# Fitting a minibinder to a helix-turn-helix protein

How does a binder cover a surface where charged and oily groups lie side by side? Arginine and lysine give up water reluctantly unless offered a polar partner, while leucine and valine are best sheltered from it. This site on an HTH cro/C1-type domain-containing protein from Alphaproteobacteria presents both kinds of side chain to a 92-residue minibinder.

The target sequence: MTDTSRKPAARAEAAEDLSTGSGAPLANERTLEQALGLQVRSLRRDLDLTVSDVASAAGISVGMLSKIENGLISPSLATLQSIATVLNVPISTLFSSFEEKRDCSFVPAGQGVHIERRGTKVGHQYELLGHALGGEVAVEPYLITLSEEAVPYTGFRHAGVEFIHMLTGEVVYRHGDRAYHLRPGDSLLFDSAATHGPEELVVRPMTYLSIIIYPREPER

The starting binder: HKIDANGDGFLTKSEMYKYILRNQKTAERYLGKELGKEVAKDFIEEFDAQLEEAKKSKDGEKNERIFMREFADMLQDIFEQMEAKIDDDDSN

Folding the sequences together gives this model.
Amino acid sequence: MTDTSRKPAARAEAAEDLSTGSGAPLANERTLEQALGLQVRSLRRDLDLTVSDVASAAGISVGMLSKIENGLISPSLATLQSIATVLNVPISTLFSSFEEKRDCSFVPAGQGVHIERRGTKVGHQYELLGHALGGEVAVEPYLITLSEEAVPYTGFRHAGVEFIHMLTGEVVYRHGDRAYHLRPGDSLLFDSAATHGPEELVVRPMTYLSIIIYPREPER
Amino acid sequence: HKIDANGDGFLTKSEMYKYILRNQKTAERYLGKELGKEVAKDFIEEFDAQLEEAKKSKDGEKNERIFMREFADMLQDIFEQMEAKIDDDDSN
């Protein structure tokens, strides 16, 4: 039961959990140093290596590695790279657990970053509703507005899938060889590798949610 | 908290184990119950492995004594830093 609609609160008040009355949530919330150390320790133990084994191979003391694993210090990037090399992982892997647990993007209404995408036409506005989160999958949530001056464009294509949910106005939206008349409340989920876009602007102005989801390219 | 309880400058294997286990609750408060237990286990395993390596050296008795002092200093520093972090979090 995580429904918070019964007690709406100011944004800052939602950060405090007064509903349970229980506990010490501090044990469940980790700093960056703690999350990093846990990941280093986990990877080391997965390889069945002692602290001494990794410390010696990384060119640091046992005490230094112990402090890193226990989240007591912020190691240099050079030290982290040496540890990652010994553990046979990219340095980014050392941070993956923290990013996954801490990343949250909040965008108040009307405060999204306005983005110009390649191929964007006159009257087409993209408002990014959240910044990219870490991980293997990229998610780009947009509020798209087509103004009275907007013209059709069906030349969009990109990797992944796209979800569209119509909010206001009406559009005939093309995907490949087919076109769909979207009215408020209608949704379209499609393979975005096929060409797609608003083919006929039936009722302007319009707004719709566009969520683009694709695999993130490996850094190496 | 001093790891050398009798203050004679010589540490025993028993004193080292007792110190690690005594401070397991500090690690549990800092990292959570399960991770704190793993920290104590890791320190015991590391201590045993390094102690055996120190005994194998050509000048083993001297190296063992140096190792015991250095390992104790490391443990004391680590647990004191954990306690300091806990106190800072409680006051913040």
């Amino acid at each position: 039961m995580t429904d918070t609609s019964r007690k709406p609160a100011a944004r800052a008040e939602a950060a405090e959990d007064l509903s349970t009355g229980s506990g010490a949530p501090l044990a469940n919330e980790r700093t960056l140093e703690q999350a990093l150390g846990l990941q280093v320790r986990s990877l080391r133990r997965d390889l069945d290596l002692t602290v001494s084994d990794v410390a010696s191979a990384a060119g640091i003391s046992v005490g230094m590695l112990s402090k890193i694993e226990n989240g007591l210090i912020s190691p240099s990037l050079a030290t982290l790279q040496s540890i990652a090399t010994v553990l046979n992982v990219p340095i980014s892997t050392l941070f993956s657990s923290f990013e996954e647990k801490r990343d949250c993007s909040f965008v108040p209404a009307g405060q999204g970053v306005h983005i110009e995408r390649r191929g964007t036409k006159v009257g087409h506005q993209y408002e990014l509703l959240g910044h990219a989160l870490g991980g293997e999958v990229a998610v780009e949530p947009y509020l798209i507005t087509l103004s009275e001056e907007a013209v059709p464009y069906t030349g969009f294509r990109h990797a992944g899938v796209e979800f569209i949910h119509m909010l206001t106005g009406e559009v005939v939206y093309r995907h490949g060889d087919r076109a769909y008349h979207l009215r408020p409340g209608d949704s379209l989920l499609f393979d975005s590798a096929a060409t797609h876009g608003p083919e006929e602007l039936v009722v302007r102005p319009m707004t719709y949610l566009s969520i683009i989801i694709y695999p993130r390219e490996p850094e190496r | 908290h001093k790891i050398d309880a009798n203050g004679d400058g010589f540490l025993t294997k028993s004193e080292m184990y007792k110190y690690i286990l005594r401070n397991q609750k500090t690690a549990e408060r800092y990292l959570g119950k399960e991770l704190g237990k793993e920290v104590a286990k890791d320190f015991i395993e590391e201590f045993d492995a390094q102690l055996e390596e120190a005994k194998k050296s050509k000048d083993g008795e001297k190296n063992e004594r140096i190792f015991m002092r250095e390992f104790a200093d490391m443990l004391q520093d680590i647990f004191e830093q954990m306690e300091a972090k806990i106190d800072d979090d409680d006051s913040n």

Every structure and outcome here is computed, with variants judged by how a predicted interface scores and never by experiment. Each variant is built on the working design, the best one so far, and replacements always refer to the binder.

## The first and second helices

What does Y30L do in the binder's first helix? It is disfavored by the calculation, so Y30 stays. The tyrosine rests against target Q34 and L72, hydrogen-bonds to the backbone of target G71, and has a backbone hydrogen bond with Q34. The leucine variant cannot be placed reliably, so its contacts are unknown, but it probably misses the ring's reach and the hydroxyl.

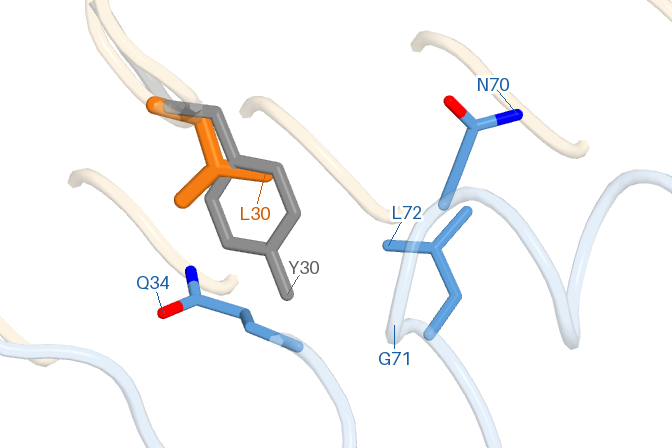
Y30L near target Q34, N70, G71 and L72, with the old side chain gray, the new one orange and target residues blue. In every panel, a dashed line is a polar contact in that particular model; the discussion ignores those that don't recur across predictions.

And D42Y, in the second helix? The score is essentially unmoved, and D42 is kept. The aspartate forms salt bridges with target R41, R44 and R45. With tyrosine the binder docks differently, setting the ring against target L32, L77 and F95, with hydrogen bonds to the backbone of P75 and L77. Similar scores can thus describe different complexes.

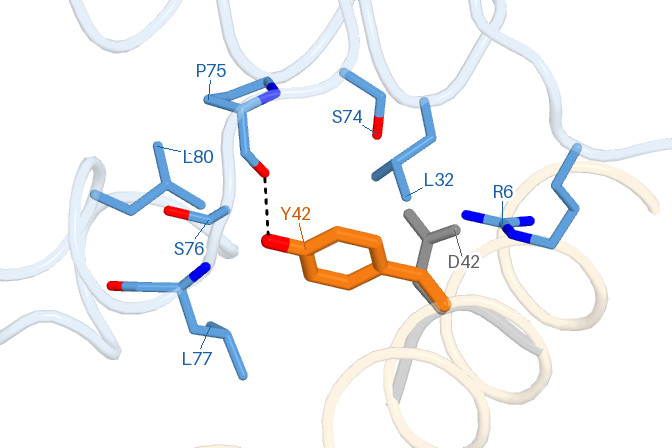
D42Y, shown with target residues including L32, P75 and L77.

How does S14E+L35E+E80G+K85R fare? The modelled interface improves, and this becomes the working design. In the second helix, E35 keeps the leucine's contact with target L38 and adds a salt bridge to target R30. In the third, R85 lies against target L72 as the lysine did, and also hydrogen-bonds to its backbone. Binder K41 gains contact with target R45, while positions 14 and 80 have no lasting partner before or after. The new polar pairings are plausible causes, though no replacement is tested alone.

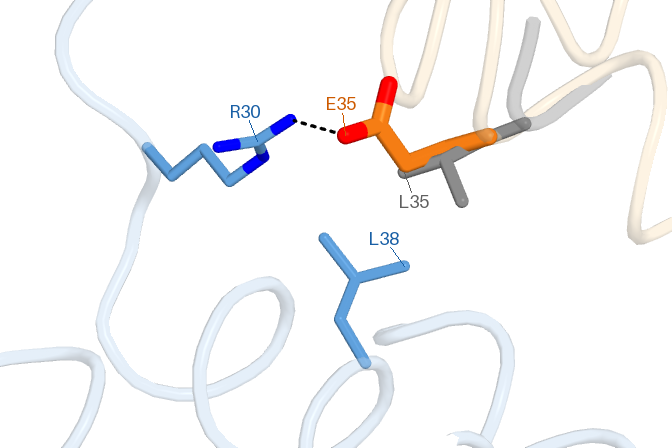
L35E beside target R30 and L38.

## The second and third helices

What follows from M74Q+D77N in the third helix? The pair is predicted to weaken binding greatly and is dropped. M74 lies against target V62 and G63, and D77 forms a salt bridge with target K67. No dependable arrangement emerges for the variant. Making a nonpolar contact polar could be costly, as could removing a paired charge, and the two effects cannot be separated here.

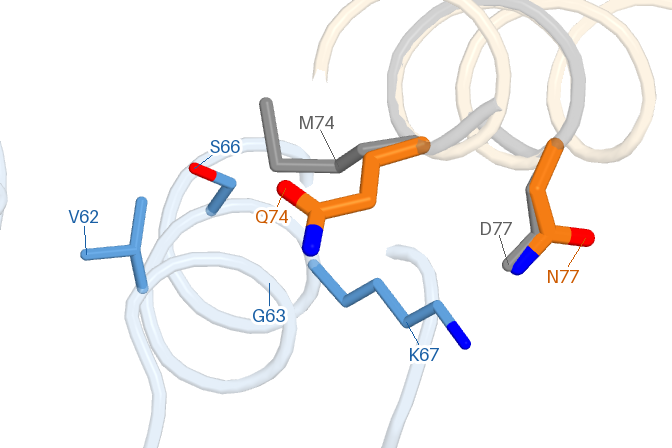
M74Q+D77N with target V62, G63, S66 and K67.

Where does A49I+D89A lead? It is superior by the score and is carried forward. In the second helix, I49 reaches target T50, whereas alanine had no steady partner. Position 89 makes no lasting contact in either form. Binder F43 also meets target S66, while binder K41 and E45 lose contacts with target R45, and binder Q50 loses its hydrogen bond to target S52. A larger nonpolar group against threonine's methyl may help, but the gain belongs to the pair.

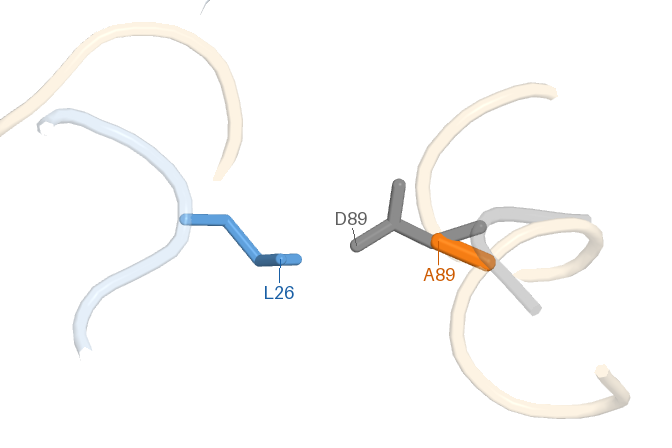
D89A, shown with target L26.

What about E35D+M74V, which shortens two side chains? The modelled interface deteriorates sharply, and neither replacement is kept. D35 preserves the glutamate's salt bridge to target R30 and its contact with L38. V74, however, only grazes target G63, where methionine covered both V62 and G63. The contacts point toward lost reach at position 74, although a cost from the shorter acid cannot be excluded.

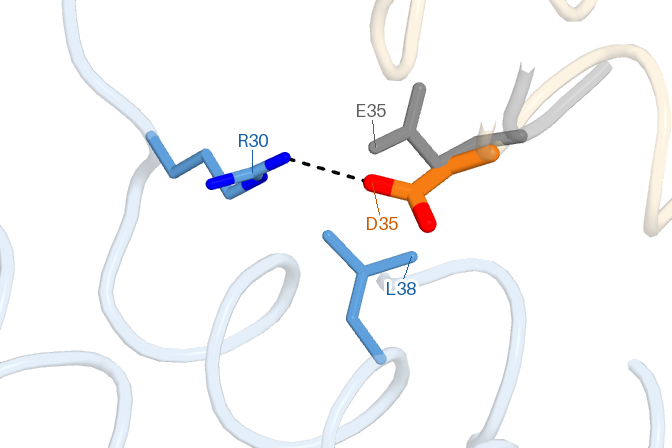
E35D next to target R30 and L38.

## Around the target's arginines

Does E38Y+E45M in the second helix shift the balance? The calculation has no real preference, so the working design stands. Y38 still leans on target R45 but gives up the glutamate's salt bridge to it. M45 settles against target T50, which E45 only brushed. A lost charge pair and better packing may roughly cancel.

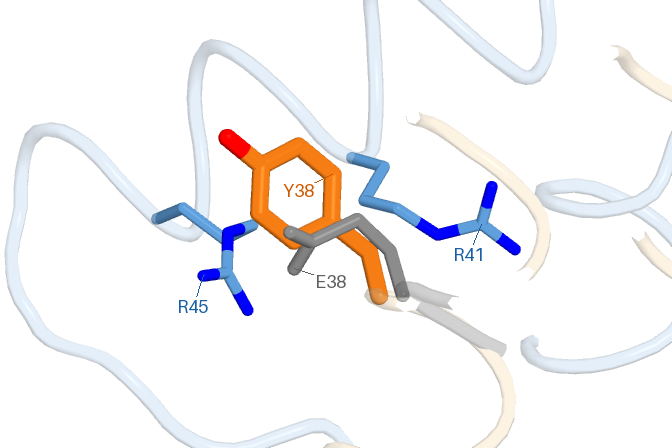
E38Y with target R41 and R45.

What happens with V39S, in the same helix? It is predicted to stabilize the complex and joins the working design. Valine only skims target R41 and N70, whereas serine hydrogen-bonds to N70. Binder F43 loses its contact with target S66 along the way. This replacement comes alone and so earns the credit, probably because a small hydroxyl suits these polar neighbors better than a branched hydrocarbon.

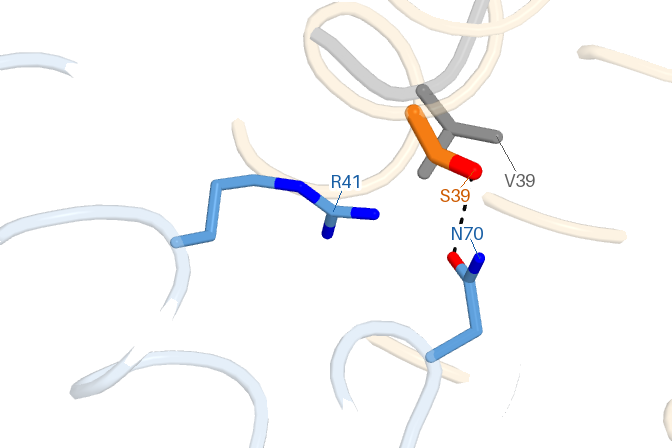
V39S near target R41 and N70.

Suppose aromatic rings enter the second and third helices, as in E35W+M82F? The variant is strongly disfavored by the calculation and is set aside. E35 pairs with target R30 and touches L38, while M82 rests on target N70 and L72. The variant's placement is too uncertain to yield contacts. Tryptophan cannot supply the salt bridge, and either rigid ring may fit poorly where a flexible chain lay.

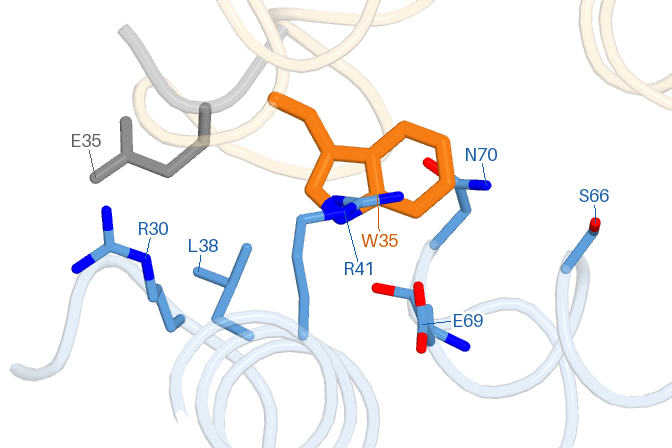
E35W among target residues including R30, L38, R41 and N70.

What if D42N removes a charge while keeping the shape? Predicted binding is about the same, and D42 remains. Its salt bridges to target R41, R44 and R45 give way to a hydrogen bond with R45. Elsewhere, binder L31 gains contact with target Q34, and binder S39 hydrogen-bonds to target R41. The amide also avoids the aspartate's like-charge approach to target E69, and together these changes may offset the loss.

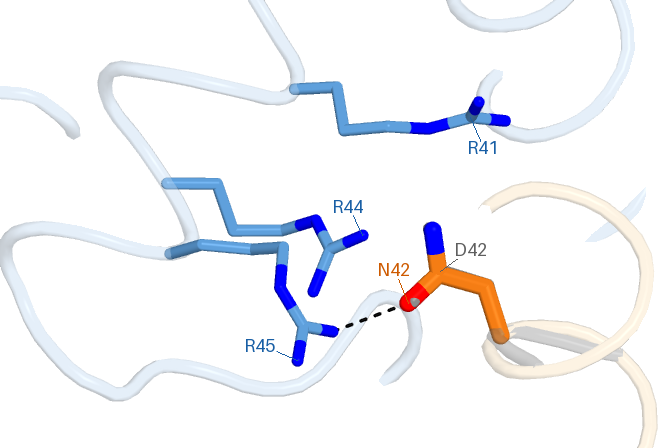
D42N with target R41, R44 and R45.

How does the charge reversal K41E turn out? It is predicted to strengthen binding and is adopted. The lysine in the binder's second helix held a positive charge near target R45, and glutamate forms a salt bridge with that same arginine. Binder E35 also gains a backbone hydrogen bond with target R41. Exchanging repulsion for attraction is the likely explanation.

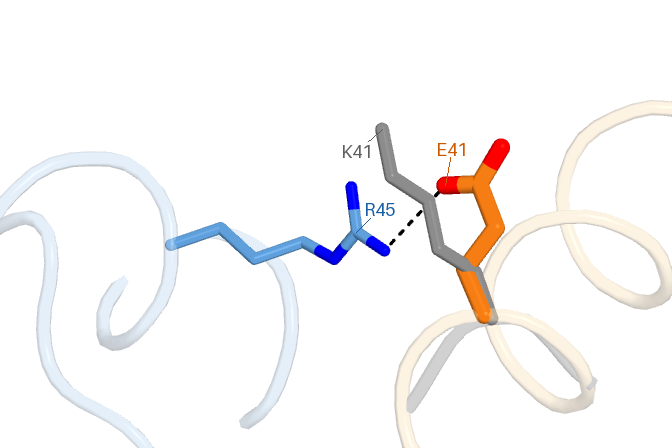
K41E beside target R45.

## The binder's ends and the contacts with target backbone

Does I3V, in a loop near the binder's amino terminus, matter? The score stays about level, and I3 is retained. Neither side chain has a persistent contact with the target, so trimming this one presumably leaves the interface alone.

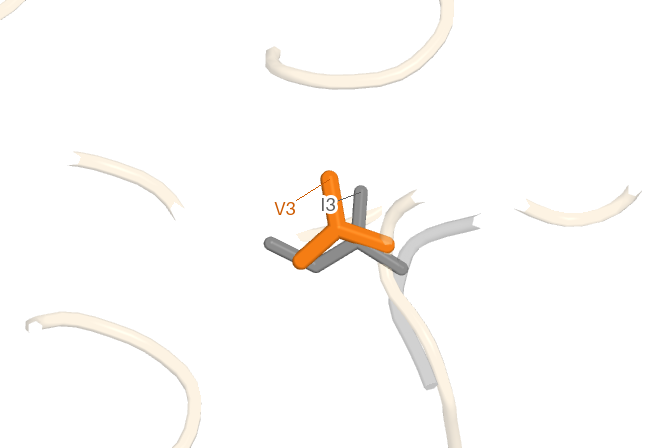
I3V, with no target residue near enough to be drawn.

What comes of E46Q+D77Y+Q81R+R85Q, spanning the second and third helices? It is far inferior by the score and is discarded. In the working design, E46 hydrogen-bonds to the backbone of target V51 and S52 and to the S52 side chain. D77 pairs with target K67, binder Q81 and R85 lie against target L72, and R85 bonds to the backbone of target G71 and L72.

The variant docks differently. Q46 meets target L77, Y77 meets target L32 and F95, and R81 and Q85 lie along target R30 to L32, hydrogen-bonding to backbone there. Losing several anchors together may undo the original arrangement, but no single replacement can be blamed.

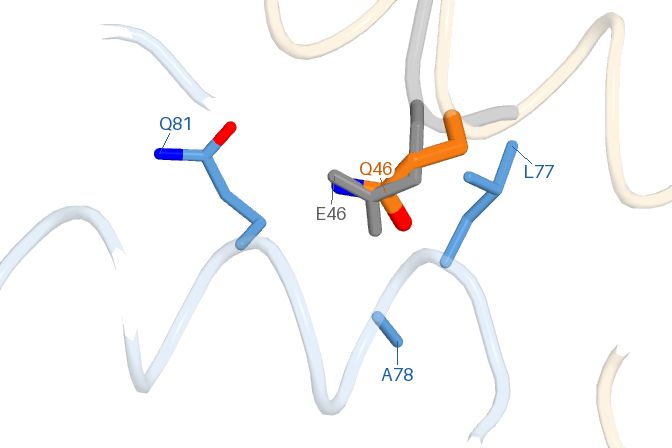
E46Q, shown with the target's L77, A78 and Q81.

What does E46Q do by itself? It is predicted to destabilize the complex, so E46 stays. Glutamine still touches target V51 and bonds to the S52 backbone, but loses the hydrogen bonds to the V51 backbone and the S52 side chain. Binder E38 also loses a backbone hydrogen bond with target R45. A carboxylate accepts hydrogen bonds at both oxygens, which probably suits this cluster of donors better than an amide. The penalty is smaller than in the combined variant, suggesting that the other replacements contributed there.

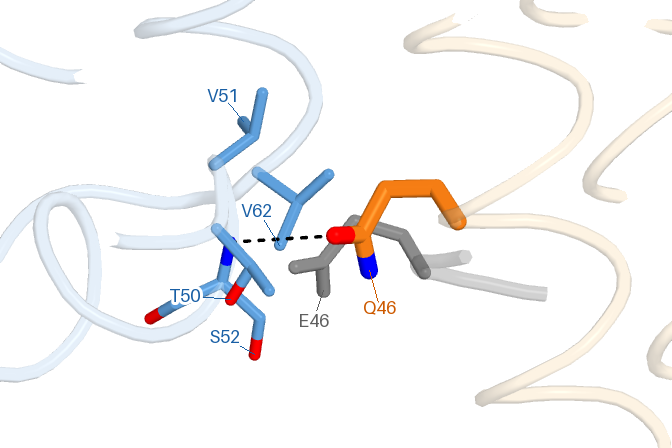
E46Q with target T50, V51, S52 and V62.

And D90E, near the end of the third helix? The modelled interface is neither better nor worse to any clear degree, and D90 is kept. The charge is unchanged, and neither acid engages the target consistently.

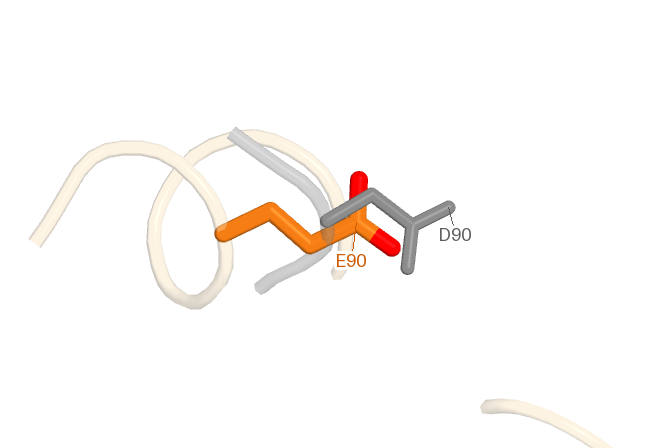
D90E, with no target residue close enough to appear.

## The whole interface

The best design carries S14E+L35E+V39S+K41E+A49I+E80G+K85R+D89A. It is far superior to the start by the score, and its interface is predicted with confidence.

Its sequence: HKIDANGDGFLTKEEMYKYILRNQKTAERYLGKEEGKESAEDFIEEFDIQLEEAKKSKDGEKNERIFMREFADMLQDIFGQMEARIDDADSN

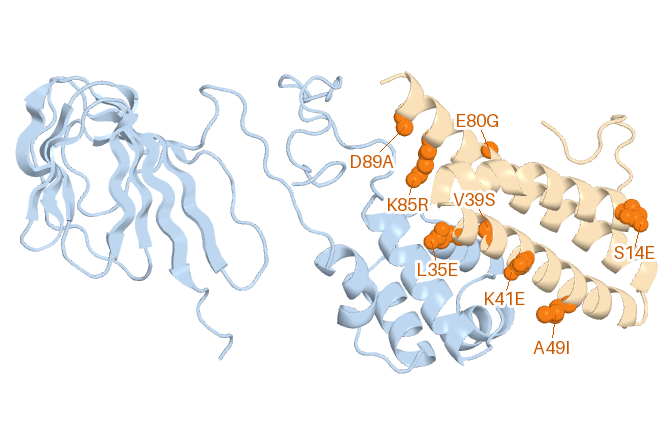
The final complex, with the target pale blue, the binder pale orange and side chains that differ from the start as orange spheres.

What, then, does this target want? The predictions favor an acidic second helix facing its arginines, with binder E35 at target R30 and binder E38, E41 and D42 around target R45. Not every charge is essential: asparagine is tolerated at position 42, as is tyrosine at 38 when accompanied by E45M. Single replacements give the clearest support to glutamate over lysine at 41, serine at 39 for target N70, and glutamate at 46 for target V51 and S52.

Beyond that helix, the favored designs surround target L72 with binder Y30, I78, Q81, M82 and R85, the tyrosine and arginine also bonding to target backbone. They place a long nonpolar M74 at target G63, an acidic D77 at target K67 and I49 at target T50, though the evidence for these comes from combined replacements.

The predictions argue against a positive charge beside target R45, leucine in place of Y30, and an amide at 46. With less certainty about the individual cause, they also disfavor variants that shorten M74 or make it polar, neutralize D77, or put bulky rings at 35 and 82.